# Mutations in a minibinder against a Streptomyces DUF664 protein

The target is a DUF664 domain-containing protein from Streptomyces.

Target sequence: MLEAWLDFHRATLALKCSGLNDDQLRLAAASPSSMTLLGLVQHLTEVERNWFQRVFAGQDVPPVFGENNIDGYVLRPDRGLDEALAVWQAEVARGRELIADASLEYARHNGHADLIREQIDGVTGA

Starting binder sequence: MSKKELLKMVAREMEKWENESIYEAFGEAGAINGKTPDEAEADYLAYEKRADELMAMLLEEIDK

All structures and binding outcomes described here are computed predictions, not measurements.

1. What does Glu28→Ala do in the binder's first helix? Prediction: The mutation is predicted to be neutral, and the parent sequence is kept. Glutamate hydrogen-bonds to target Ser33 and the backbone of Ala29 and Ala30, whereas alanine retains only a contact with target Leu37. Those bonds apparently bring little net gain.

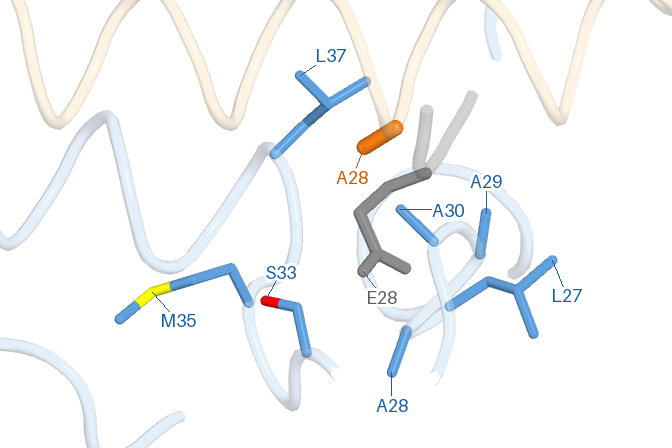
Glu28→Ala, with the old side chain gray, the new one orange, and target residues including Ala29, Ser33 and Leu37 blue. Only one of the repeated predictions is pictured each time, with dashes for its possible hydrogen bonds; a bond that most other predictions lack is treated as absent in the text.

2. How does Leu54→Ala fare in the second helix? Prediction: Predicted affinity falls. Leucine rests against target Trp5 and Phe8, and the variant has no reliable modelled placement. A methyl group is probably too small to cover these rings.

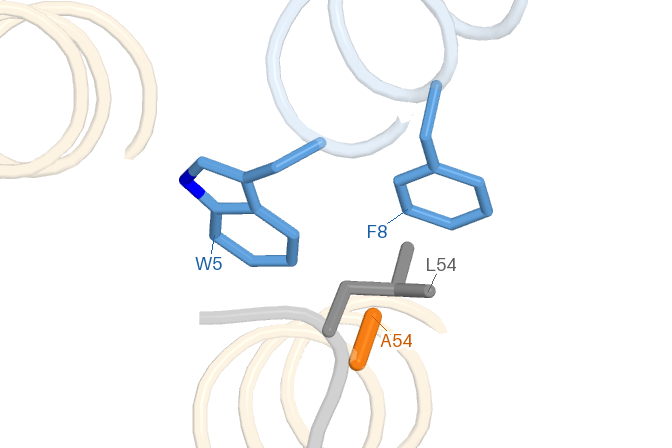
Leu54→Ala beside target Trp5 and Phe8.

3. What follows from Glu13→Arg + Ile32→Tyr, both in the first helix? Prediction: The pair is computed to be unfavorable. In the parent sequence, Glu13 touches target Trp51, and Ile32 fits among target Leu20, Gln24 and Ala29. The variant's binding mode is uncertain, so neither the charge reversal nor the larger ring can be blamed alone.

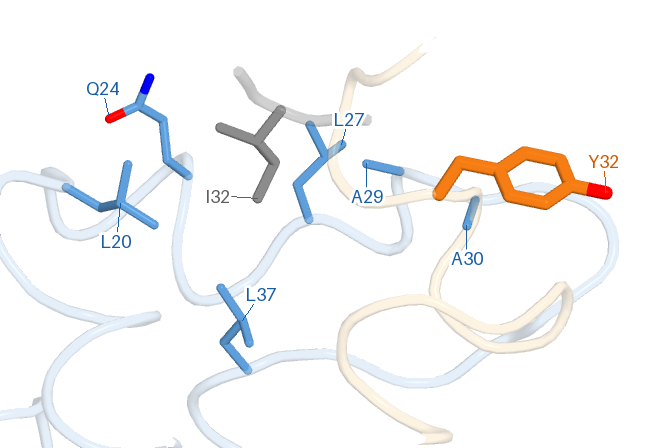
Ile32→Tyr, overlaid on the parent pose, near target Leu20, Gln24 and Ala29.

4. Does Glu18→Asp, in the first helix, matter? Prediction: Predicted affinity is about the same, and Glu18 stays. Both acids touch target His9. The shorter one avoids the like charge of target Glu48, but that relief alone seems insufficient.

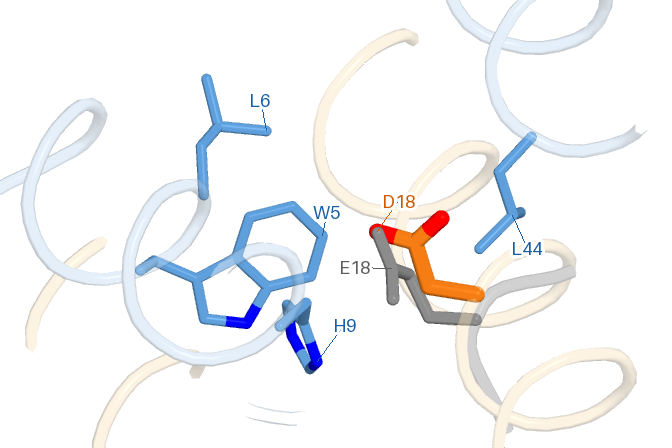
Glu18→Asp near target His9 and Leu44.

5. What is the effect of Gly27→Leu + Leu54→Val, one in each helix? Prediction: This step is predicted to diminish binding. Gly27 only grazes target Ala30, while Leu54 covers target Trp5 and Phe8. The variant cannot be placed with certainty. Shortening residue 54 may hurt as in step 2, though the new leucine could also contribute.

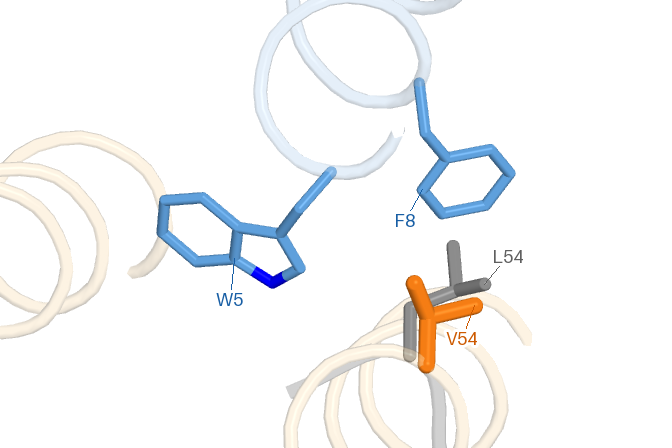
Leu54→Val, overlaid on the parent pose, beside target Trp5 and Phe8.

6. What happens with Ile22→Met in the first helix? Prediction: Predicted affinity rises sharply, and the variant becomes the parent sequence. Isoleucine scarcely reaches target His9, Thr12 and Leu13, but methionine settles against them. Its longer, unbranched chain probably fills space that isoleucine leaves empty. Target His9 also switches its hydrogen bond from binder Tyr47 to Glu18.

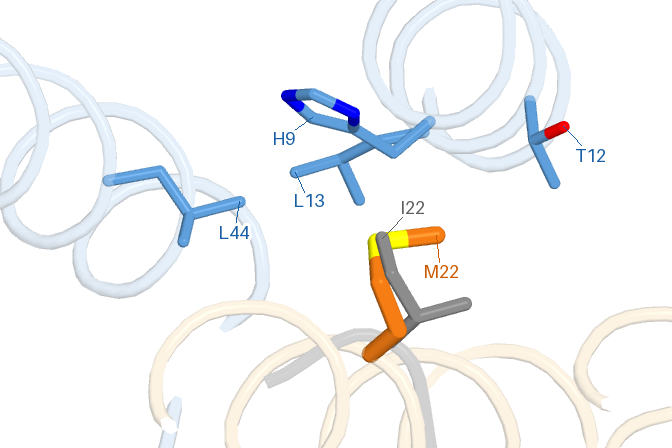
Ile22→Met with target His9, Thr12 and Leu13.

7. How does the first helix respond to Leu6→Ser + Phe26→Met? Prediction: The pair is predicted to be strongly deleterious. Serine gives up target Phe56, as do binder Leu7 and Val10. Methionine keeps the phenylalanine's contact with target Lys16 but loses Thr12. Reduced nonpolar packing at either site could explain the result.

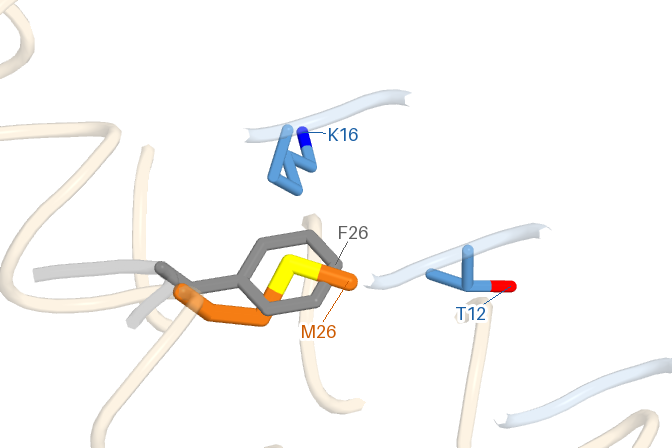
Phe26→Met beside target Thr12 and Lys16.

8. What about Glu15→Asn + Glu28→Ile in the same helix? Prediction: Predicted affinity is higher, and both mutations are carried forward. Asn15 adds a hydrogen bond to the existing contact with target Trp5. Ile28 exchanges glutamate's hydrogen bonds, dispensable in step 1, for a nonpolar fit against target Met35, Thr36 and Leu37. Either change may supply the gain.

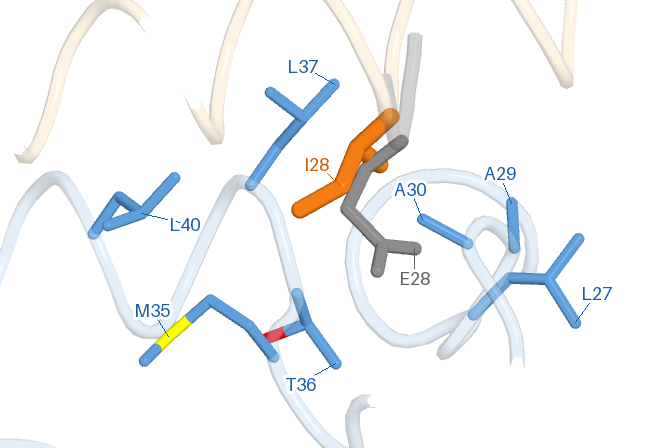
Glu28→Ile among target Met35, Thr36 and Leu37.

9. What does Lys3→Val + Val10→Trp do early in the first helix? Prediction: Predicted affinity is lower. Trp10 keeps valine's partners, target Trp51 and Phe56, and extends to Phe52, Val55 and Ile99. However, binder residues 3 and 6 both lose target Phe56. The bulky ring may displace its neighbors, or the lysine may be missed.

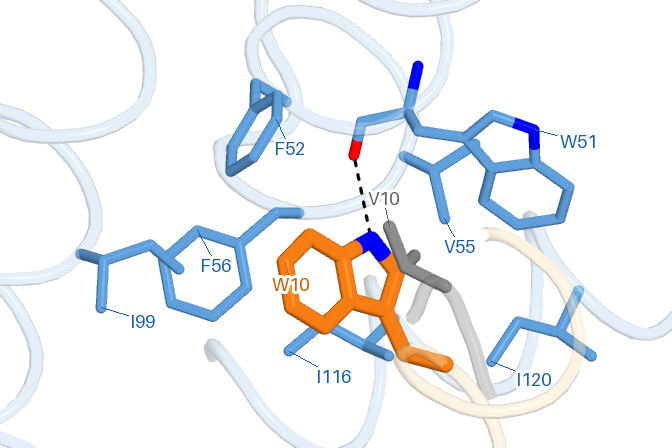
Val10→Trp with target Trp51, Phe52, Val55, Phe56 and Ile99.

10. How does Glu18→Tyr + Lys64→Ser compare with the parent sequence? Prediction: It is computed to be favorable, and both mutations are kept. Tyr18 still touches target His9 and Leu44, and now hydrogen-bonds to target Glu48 and Trp88, replacing a like-charge pairing with a compatible one. Binder residue 64, at the chain's end, has no lasting contact in either form, so tyrosine is the likelier cause, though it is not tested alone.

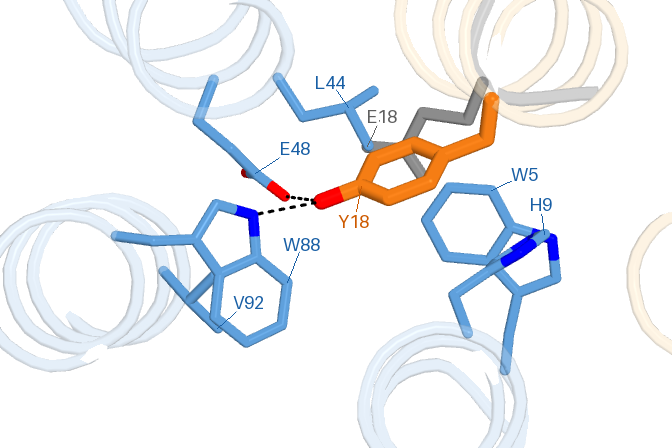
Glu18→Tyr among target His9, Leu44, Glu48 and Trp88.

11. What results from Trp17→Asp + Leu58→Phe, one in each helix? Prediction: The pair is predicted to boost binding and joins the parent sequence. Asp17 loses tryptophan's contact with target His43, keeps Val47 and accepts a hydrogen bond from Trp51. Phe58 retains target Leu2 and trades Met1 for Trp5. The polar bond, the aromatic contact or both may be responsible.

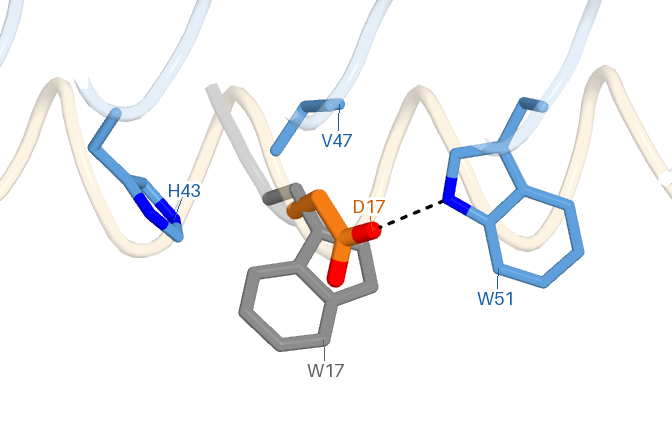
Trp17→Asp beside target His43, Val47 and Trp51.

12. What does Phe58→Pro + Glu61→Arg do late in the second helix? Prediction: Predicted affinity falls. Proline loses the ring's contacts with target Leu2 and Trp5 and, lacking a backbone NH, may distort the helix. Glu61 only brushes target Met1, and arginine finds no stable partner.

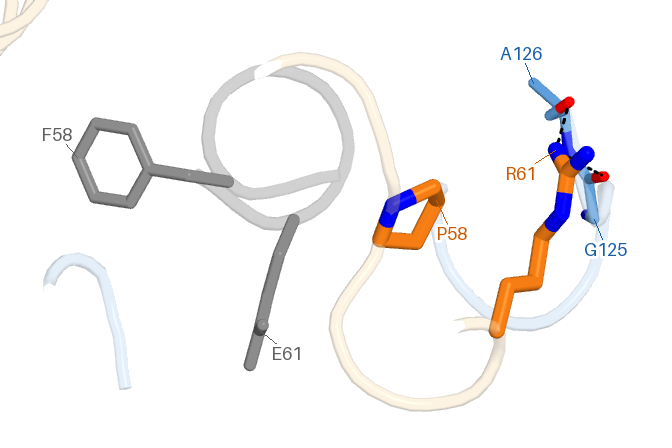
Phe58→Pro + Glu61→Arg, with the parent overlaid on the new pose, near target Gly125 and Ala126.

13. How does Ala51→Glu fare in the second helix? Prediction: It is computed to be highly unfavorable. Glutamate keeps alanine's contact with target Phe8 and adds hydrogen bonds to Trp5 and His9. Meanwhile, binder Asn15 loses its packing against target Trp5 and its bond to His9. Burying a charge and displacing a neighbor probably cost more than the new bonds return.

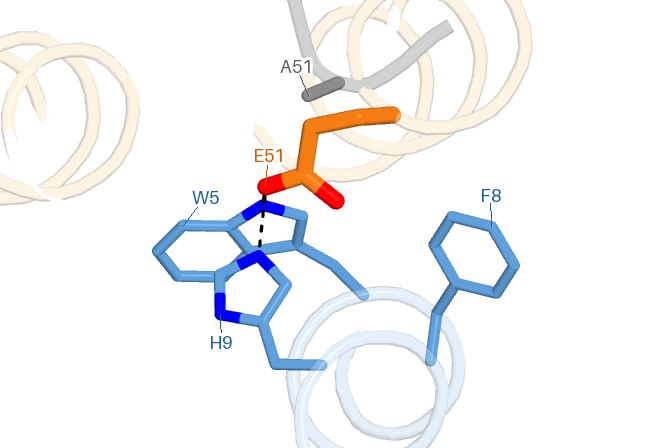
Ala51→Glu with target Trp5, Phe8 and His9.

14. What follows from Asn15→His + Tyr18→Trp in the first helix? Prediction: This step is predicted to be deleterious. His15 hydrogen-bonds to target Trp5, whereas Asn15 in the parent sequence bonds to target His9. Trp18 reaches target Arg10 and Leu13 but forfeits tyrosine's bonds to Glu48 and Trp88. Added bulk may not compensate for well-matched polar groups.

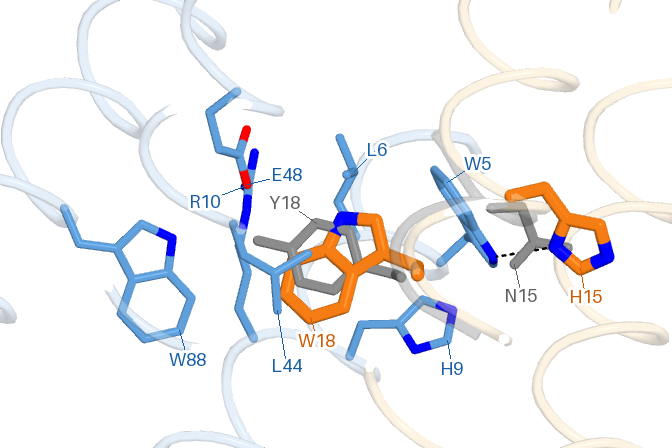
Asn15→His + Tyr18→Trp near target Trp5, His9, Glu48 and Trp88.

15. And Glu13→Ile + Ala25→Tyr, also in the first helix? Prediction: Predicted affinity falls steeply. Residue 13 touches target Trp51 either way. Ala25 hardly meets target Leu37 and Leu40, while tyrosine lies against Leu37 and bonds to the backbone of target Lys16. Binder Asp17 loses its bond to target Trp51, and binder Met22 loses target Thr12, suggesting that the mutations shift the helix.

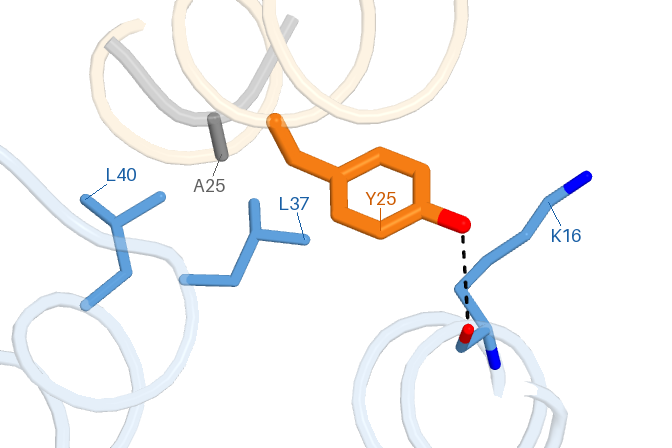
Ala25→Tyr beside target Lys16, Leu37 and Leu40.

16. What is the effect of Met55→Arg in the second helix? Prediction: It is predicted to diminish binding. Both side chains touch target Trp5, although binder Met14 loses that ring. The contacts explain little here; a charge may be poorly suited to this largely nonpolar cluster.

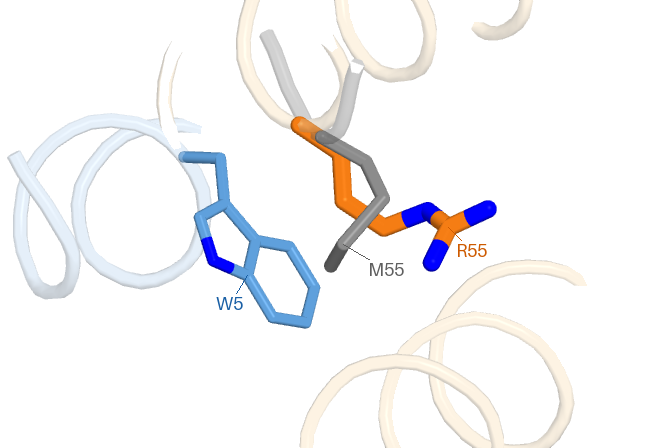
Met55→Arg next to target Trp5.

17. How does Ala11→Leu + Met55→Leu, one in each helix, turn out? Prediction: Predicted affinity is lower. Both positions keep target Trp5, and Leu11 adds target Leu2 and Phe52. Yet binder Met14 and Tyr18 lose target Leu6. Leu11 may crowd them, or position 55 may need methionine's flexibility.

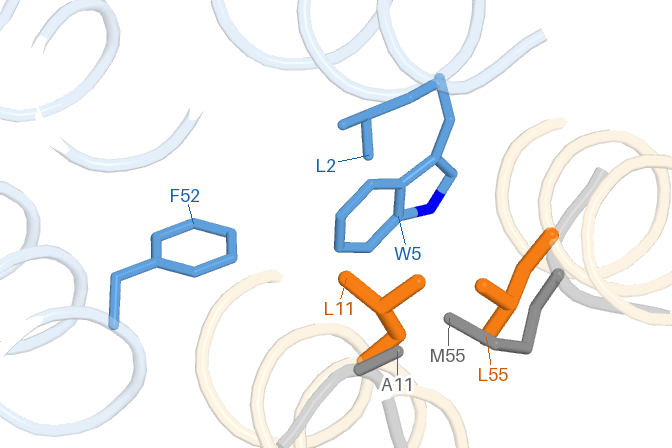
Ala11→Leu + Met55→Leu with target Leu2, Trp5 and Phe52.

The best design comes from step 11, with predicted affinity far higher than at the start. It carries Glu15→Asn + Trp17→Asp + Glu18→Tyr + Ile22→Met + Glu28→Ile + Leu58→Phe + Lys64→Ser.

Final binder sequence: MSKKELLKMVAREMNKDYNESMYEAFGIAGAINGKTPDEAEADYLAYEKRADELMAMFLEEIDS

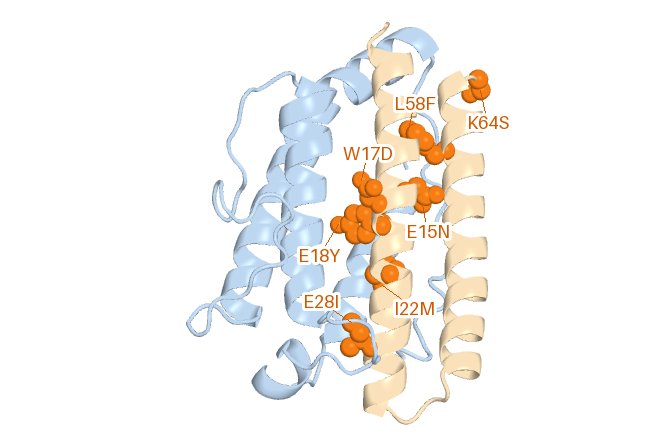
The final complex, with the target pale blue, the binder pale orange and the mutated side chains as orange spheres.

Against this target, the predictions favor well-fitted nonpolar side chains with a few matched hydrogen bonds. The clearest preferences are binder Met22 against target Thr12 and Leu13, and binder Leu54 over target Trp5 and Phe8. Paired mutations lend less direct support to Tyr18 bonding to target Glu48 and Trp88, short polar residues at binder positions 15 and 17, and hydrophobic ones at 6, 26, 28 and 58.

The predictions disfavor glutamate at binder position 51, arginine at 55 and a shortened side chain at 54. Proline at 58 and extra bulk at 10, 11, 25 or 32 also look best avoided, though each appears only in a pair. A side chain that gains contacts can still lower predicted affinity when its neighbors lose theirs.